# Substitutions in a minibinder against an SRPBCC family protein

The target was an SRPBCC family protein from Flavobacteriia.

Target sequence: MNTQIEGREVVINKKQEDVFNHLSVPANFKDIMPEDVKSFEAGEDWFLFELKGVPAVKMKVAELNAPNSIVLKSASDKLSFELVGNLEANGDQTKARLNFRGDFNPMLKMMVTKPLTNFLGKLSDQLEKL

Starting binder sequence: SSEKEYRILFIGVLIGLLVEEGYSASEMAKIIGKSFGIEISKYDFEGVVKLLEEVLKNKKTLTPDEAYKIKEKIYDKIFEKQQ

Backbone model:
Amino acid sequence: MNTQIEGREVVINKKQEDVFNHLSVPANFKDIMPEDVKSFEAGEDWFLFELKGVPAVKMKVAELNAPNSIVLKSASDKLSFELVGNLEANGDQTKARLNFRGDFNPMLKMMVTKPLTNFLGKLSDQLEKL
Amino acid sequence: SSEKEYRILFIGVLIGLLVEEGYSASEMAKIIGKSFGIEISKYDFEGVVKLLEEVLKNKKTLTPDEAYKIKEKIYDKIFEKQQ
Repeated sequence: MNTQIEGREVVINKKQEDVFNHLSVPANFKDIMPEDVKSFEAGEDWFLFELKGVPAVKMKVAELNAPNSIVLKSASDKLSFELVGNLEANGDQTKARLNFRGDFNPMLKMMVTKPLTNFLGKLSDQLEKL
Repeated sequence: SSEKEYRILFIGVLIGLLVEEGYSASEMAKIIGKSFGIEISKYDFEGVVKLLEEVLKNKKTLTPDEAYKIKEKIYDKIFEKQQ
């Protein structure tokens, strides 16, 4: 994928396997949504969230690589991207990092990189509080 | 507000997708307004077209800061037309 937006590393006060097991359940992504999220819905392998004033975003589980990573992919044919959670053991705690990745045309990449970086930071803030 | 920020993000997504698909500035302005459920008669349509013409003219040299300013102006012309 030609576009990567890397979040900051956070430390979660839970063991890696517990973090992975929690985040492997789509409904539990509600716990890392920023307060800006207007609505949240989940099924077996997907979740849907709504930011005020814009269409909802649906994500599907693409890969579960226990206990190291979770890959979610967008459900949209028009805007294809992935959200990747990378987990690493740090004693009894977990080092975690979120990344956006996708194949964006140059105009789209230029238009969305800054606001997506800001949103990823909000997700990381909530992730740290797990 | 966070609603304004998300709407500006969404405007950027639409511009990025529509420019690549070869839409004119007029067509893009119509699609953007429609995406918010706002009739052409209810906002500064010609102002939005002019801003989108600027995007098309400068698409290879536009910076993120310039793009943000244009998106914010588009937002203002759609949502703050009574000045």

All structures and binding effects described here came from computational prediction, not from measurement.

## Round 1: Y6L + T63I + A67V

The predicted verdict on Y6L + T63I + A67V was strongly detrimental. Binder Tyr6 had hydrogen-bonded to target Asp36 and rested against Leu51, Val54 and Phe119. Leucine, lacking both ring and hydroxyl, kept only Leu51 and Phe119. That loss was the likeliest cause, since binder Val67 retained alanine's partners and position 63 had hardly engaged the target. The starting design remained the current lead.

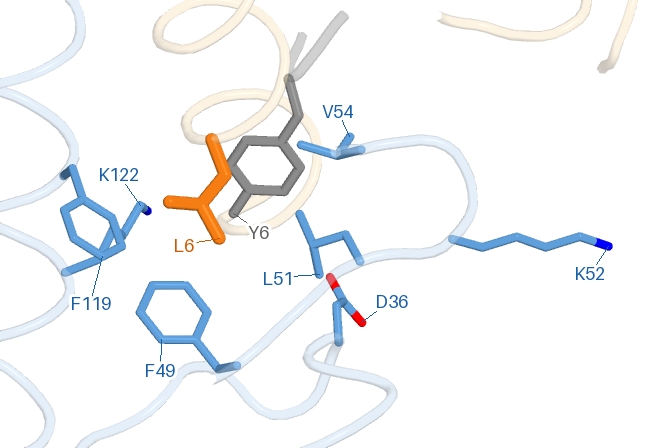
Y6L near target Asp36, Leu51, Val54 and Phe119, with the old side chain gray, the new one orange and target residues blue. In every panel, a dashed line is a polar contact in that particular model; only those that persist from model to model count as bonds in the text.

## Round 2: P64E + Y68H

P64E + Y68H strengthened predicted binding. Binder Pro64 had leaned on target Met110, whereas glutamate brushed Met110, Thr113 and Lys114. Its negative charge may have suited the nearby lysine, but position 68 made no stable contact before or after, and neither substitution was tested alone. Both were carried forward.

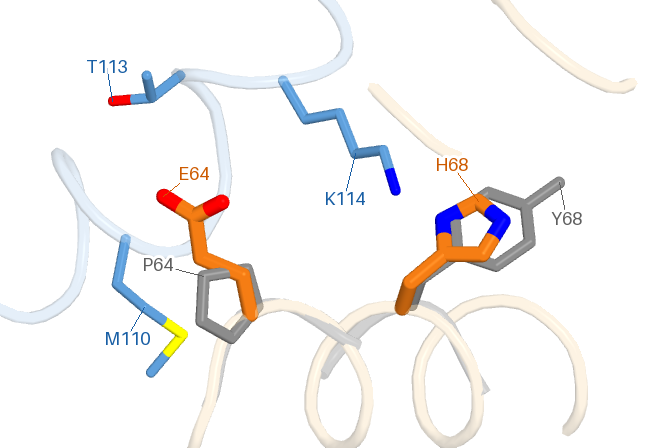
P64E + Y68H with target Met110, Thr113 and Lys114.

## Round 3: L9W + V55R + L62I

On this prediction, L9W + V55R + L62I made binding much weaker. Binder Trp9 kept leucine's contacts with target Val112, Pro115 and Leu116 and added Leu51 and Phe119. Binder Arg55 lost valine's contact with target Met107, while position 62 switched from Met110 to Met107. Crowding by tryptophan, or a charge beside a hydrophobic patch, may have outweighed the added contacts.

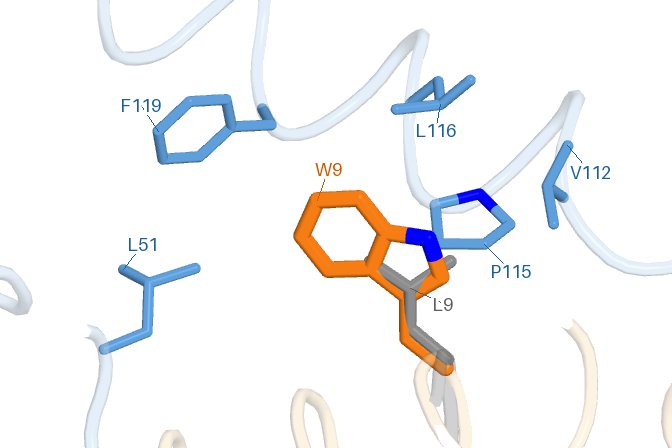
L9W among target Leu51, Val112, Pro115, Leu116 and Phe119.

## Round 4: R7M + V13A

The R7M + V13A variant was predicted to bind far less avidly than the current lead. Binder Met7 still lay against target Gly53, though without arginine's charge. Binder Val13 had pressed against target Leu108, but alanine only grazed Leu108 and Val112, possibly leaving a hydrophobic space underfilled.

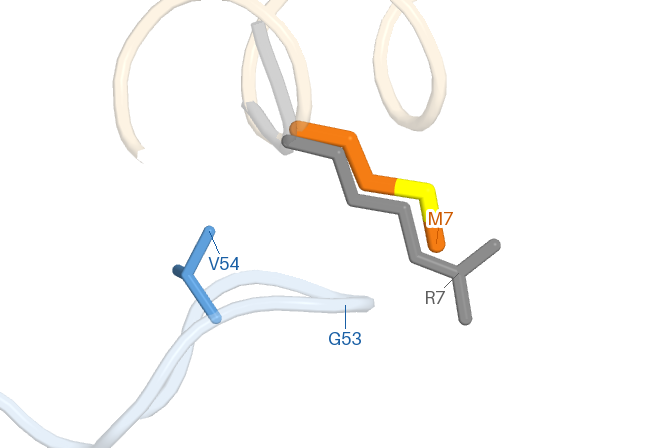
R7M beside target Gly53 and Val54.

## Round 5: E3A + K59Q + A67L

The E3A + K59Q + A67L variant's computed affinity decreased. Binder Gln59 and Leu67 both gained packing against target Met107, and binder Ala3 still met target Lys52, so the contacts did not explain the decline. Removing glutamate's negative charge beside that lysine was one possible cost.

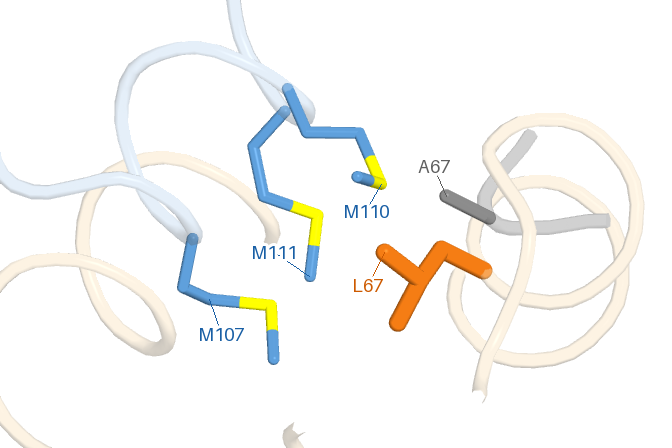
A67L beside target Met107, Met110 and Met111.

## Round 6: F10H + K59R + L62K

With F10H + K59R + L62K, predicted binding went down. Binder His10 kept phenylalanine's partners, target Val54 and Pro55, but offered them a smaller, more polar ring. Binder Lys62 loosened leucine's contact with target Met110, while binder Arg59 settled against target Met107. The lost hydrophobic surface plausibly mattered more than that gain.

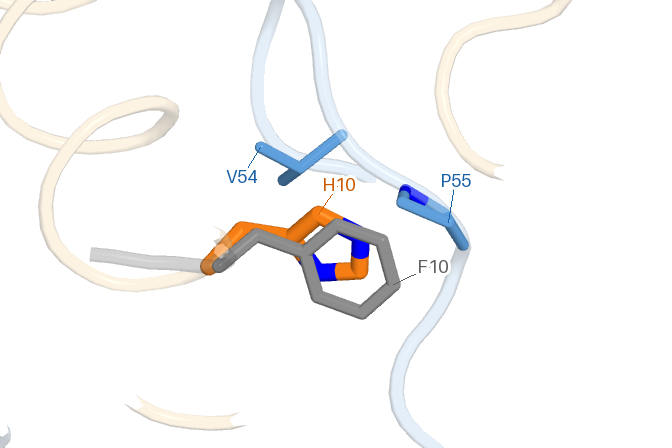
F10H against target Val54 and Pro55.

## Round 7: V13I + I15T

The prediction judged V13I + I15T essentially inconsequential. Binder Ile13 exchanged valine's contact with target Leu108 for Leu79 and Val112. The smaller, polar Thr15 of the binder kept target Met111 but lost Met107. A gain and a loss may have cancelled, or neither mattered much. The current lead stayed in place.

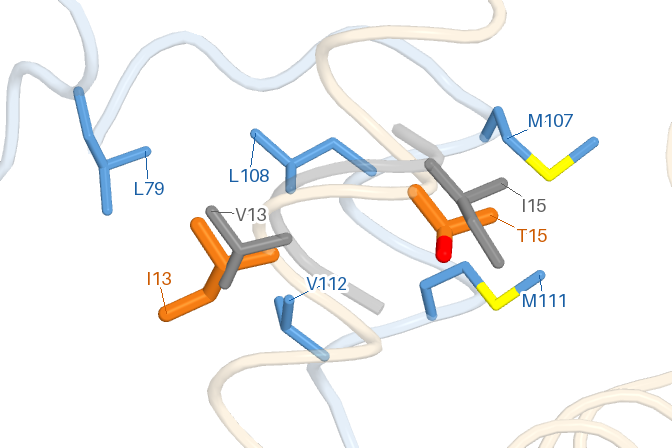
V13I + I15T among target Leu79, Met107, Leu108, Met111 and Val112.

## Round 8: E3W + D65E

E3W + D65E weakened modelled binding. Binder Asp65 had formed a salt bridge with target Lys114, which the longer glutamate failed to keep despite its identical charge. Binder Trp3 still touched target Lys52 but offered no opposing charge. Either change could have reduced electrostatic attraction.

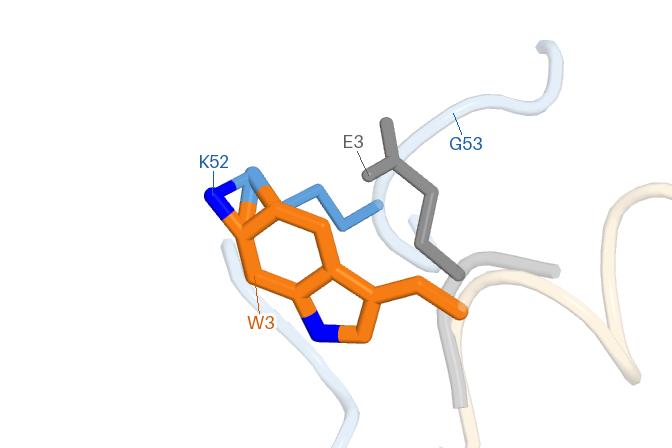
E3W beside target Lys52 and Gly53.

## Round 9: V13I + S26K + K59R

According to the prediction, V13I + S26K + K59R made binding stronger, and all three substitutions entered the current lead. Binder Ile13 again traded target Leu108 for Leu79 and Val112, and binder Ser2 gained hydrogen bonds to target Asp36 and Lys122. Binder position 26 stayed off the interface, and position 59 still only skimmed target Met107. Better filling by isoleucine was plausible, but the same new contacts had appeared in round 7 without a net benefit.

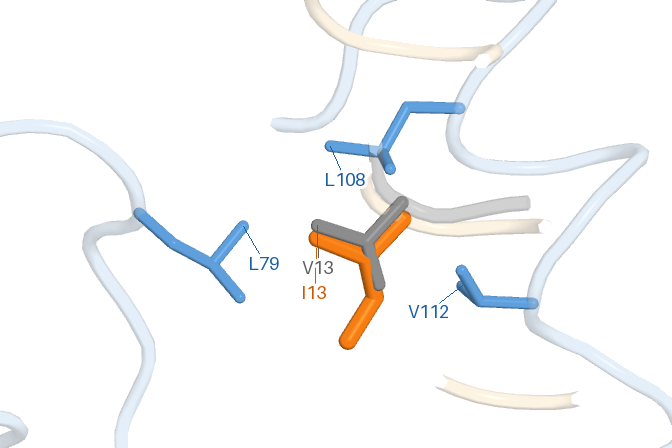
V13I among target Leu79, Leu108 and Val112.

## Round 10: F10N + E64K

The F10N + E64K variant was expected to bind much less avidly than the current lead. Without its ring, binder position 10 kept target Val54 but lost Pro55, and binder Arg7 lost a hydrogen bond to the backbone of target Gly53. Binder Lys64 gave up most of glutamate's contact with target Met110 and Thr113, perhaps repelled by target Lys114.

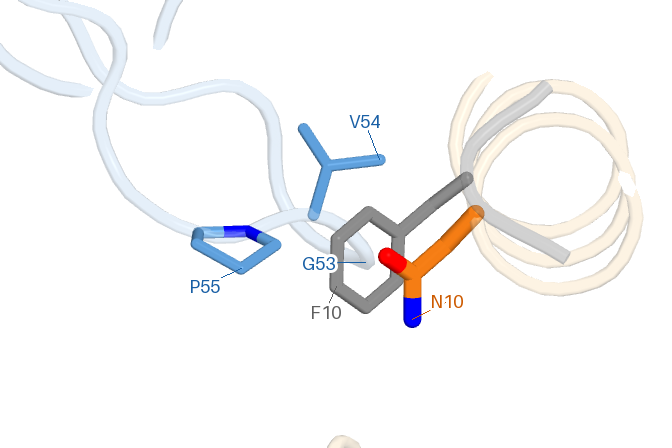
F10N beside target Gly53, Val54 and Pro55.

## Round 11: Y6Q + F10H

The predicted affinity of Y6Q + F10H fell sharply, and no reliable bound arrangement emerged. Binder Tyr6 and Phe10 had together covered target Leu51, Val54, Pro55 and Phe119. Smaller, polar replacements probably suited that nonpolar surface poorly, consistent with rounds 6 and 10.

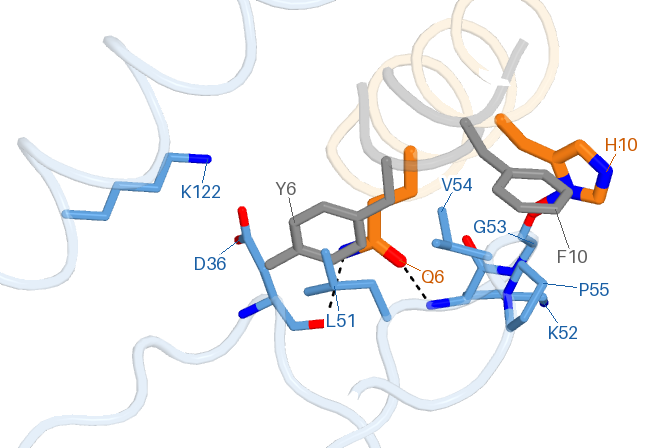
Y6Q + F10H with target Asp36, Leu51, Val54 and Pro55.

## Round 12: R7M + G12W + K71Y

With R7M + G12W + K71Y, computed binding dropped steeply, and the binder's placement became uncertain. Binder Gly12 had sat close to target Leu108, Met111 and Val112, probably leaving no room for tryptophan. The other substitutions replaced side chains that had hydrogen-bonded to the target backbone at Gly53 and Met111.

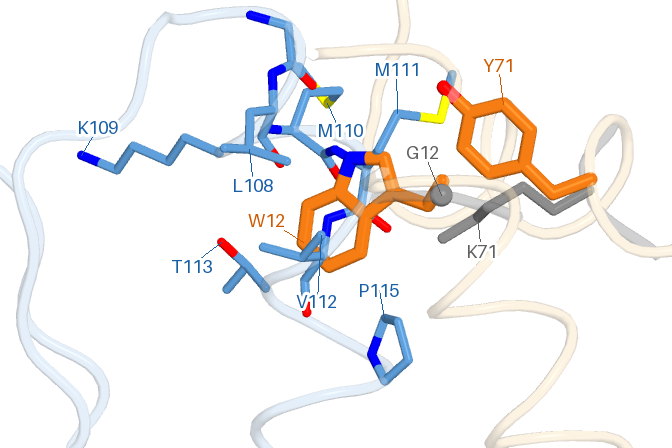
G12W + K71Y laid onto the earlier design's pose, near target Leu108, Met111 and Val112.

## Round 13: E3D + G12D + R59Y

The computed verdict on E3D + G12D + R59Y was severely detrimental, with no trustworthy complex to inspect. In the earlier arrangement, binder Asp12 would have put a charge against hydrophobic target Leu108, Met111 and Val112. That seemed the likeliest problem, although a shorter acid beside target Lys52 or a tyrosine beside target Met107 could have contributed.

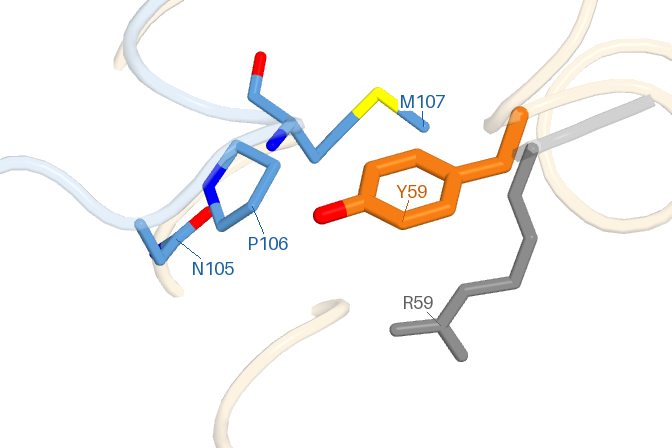
R59Y laid onto the earlier design's pose, near target Asn105, Pro106 and Met107.

## Round 14: Y6Q + I15Y + V19Y

Y6Q + I15Y + V19Y greatly weakened predicted binding and left the new contacts unresolved. The binder again lost the Tyr6 ring and hydroxyl. Its Ile15 and Val19 had fitted against target Met111 and Met107, respectively, where tyrosines may have been too bulky.

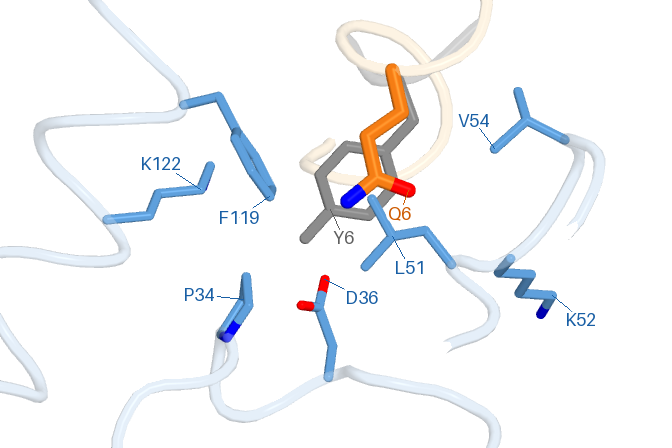
Y6Q laid onto the earlier design's pose, near target Asp36, Leu51, Val54 and Phe119.

## Round 15: E3F + G16K + E64L

As modelled, E3F + G16K + E64L made binding far weaker, without a dependable binding geometry. The backbone of binder Gly16 had hydrogen-bonded to target Asn105, a close approach that lysine could have obstructed. The binder also lost its negative charges near target Lys52 and Lys114.

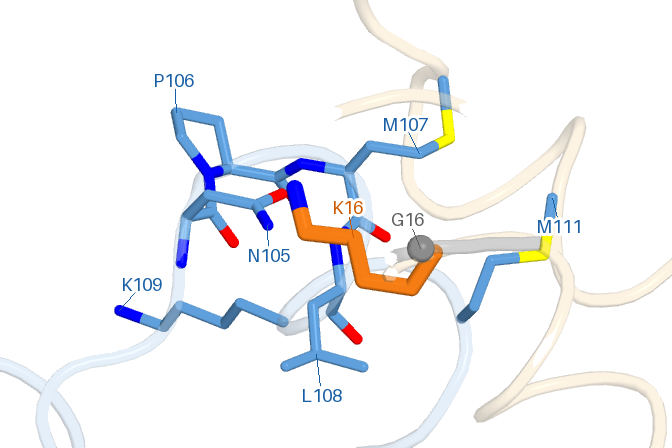
G16K laid onto the earlier design's pose, near target Asn105, Met107 and Leu108.

## Round 16: F10Y + K71S + K77L

The F10Y + K71S + K77L variant was predicted to bind more avidly than the current lead, and replaced it. Binder Tyr10 preserved the aromatic contact with target Val54 and Pro55. Binder Ser71 surrendered lysine's hydrogen bond to the backbone of target Met111, and position 77 stayed outside the interface. Elsewhere, binder Glu3 gained a salt bridge to target Lys52, and binder His68 reached target Pro115. These indirect gains may have helped, but no single substitution could be credited.

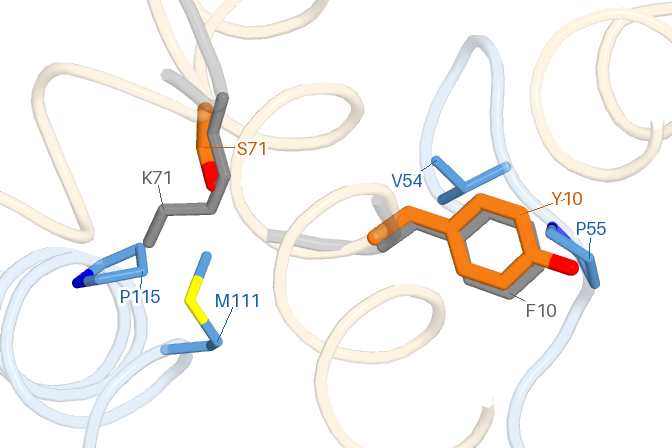
F10Y + K71S with target Val54, Pro55, Met111 and Pro115.

## Round 17: E5D + G37N + L62I

The E5D + G37N + L62I variant's predicted affinity was roughly maintained. Binder Asp5 kept glutamate's salt bridge to target Lys122, suggesting that this pairing tolerated a shorter acid. Binder position 37 remained uninvolved, and Ile62 met target Met107 and Met110 more firmly than leucine had, without evident benefit. None was carried forward.

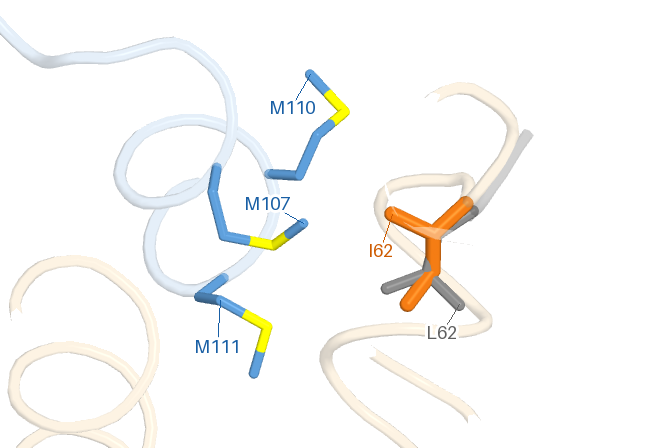
L62I beside target Met107, Met110 and Met111.

## Round 18: I15L + G16S + H68N

With I15L + G16S + H68N, expected binding went down sharply. Binder Ser16 contacted target Met107 and Leu108 but lost glycine's backbone hydrogen bond to Asn105, suggesting that even a small side chain disturbed the fit. Binder Asn68 kept target Lys114 but lost Pro115, while binder Leu15 retained target Met111. The salt bridge from binder Glu3 to target Lys52 also disappeared.

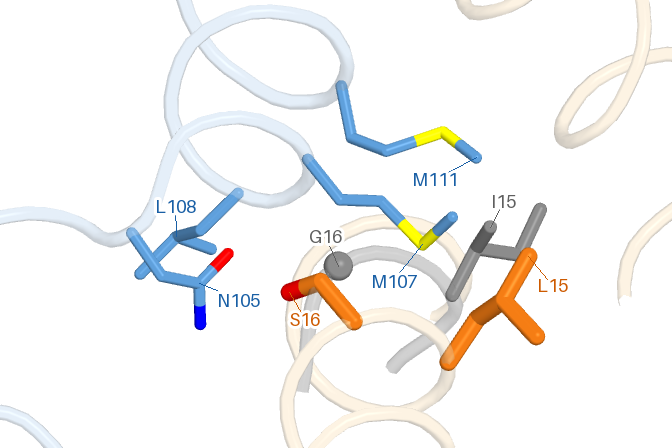
G16S + I15L near target Asn105, Met107, Leu108 and Met111.

## The final design

The best design came from round 16 and carried F10Y + V13I + S26K + K59R + P64E + Y68H + K71S + K77L. Its predicted binding was far better than the starting design's.

Final binder sequence: SSEKEYRILYIGILIGLLVEEGYSAKEMAKIIGKSFGIEISKYDFEGVVKLLEEVLKNRKTLTEDEAHKISEKIYDLIFEKQQ

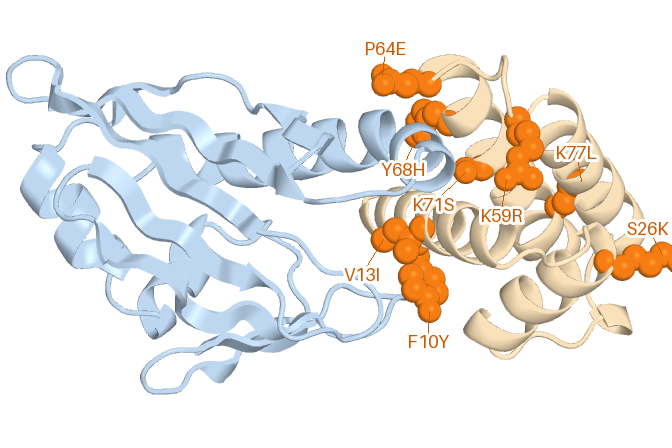
The whole final complex, with the target pale blue, the binder pale orange and side chains that differ from the start as orange spheres.

## What this target wants from a binder

The predictions favored an interface carried mainly by the binder's first helix, although grouped substitutions made each positional preference an inference. Binder Tyr6 supplied both a hydrogen bond to target Asp36 and a ring for Leu51, Val54 and Phe119. Binder position 10 suited phenylalanine or tyrosine against target Val54 and Pro55. Medium aliphatic side chains at binder positions 9, 13, 15, 19 and 55 matched the hydrophobic surface around target Met107, Met111 and Val112. Glycine was preferred at binder positions 12 and 16, where the chains approached closely.

Around that core, the predictions favored acids at binder positions 3, 5 and 65, paired with target Lys52, Lys122 and Lys114, respectively, along with glutamate at 64. Either acid served at position 5, whereas aspartate kept a bridge at 65 that glutamate lost. They disfavored replacing binder Tyr6, putting smaller polar residues at 10, shrinking 13, adding side chains at 12 or 16, and introducing large rings or charges into the aliphatic core.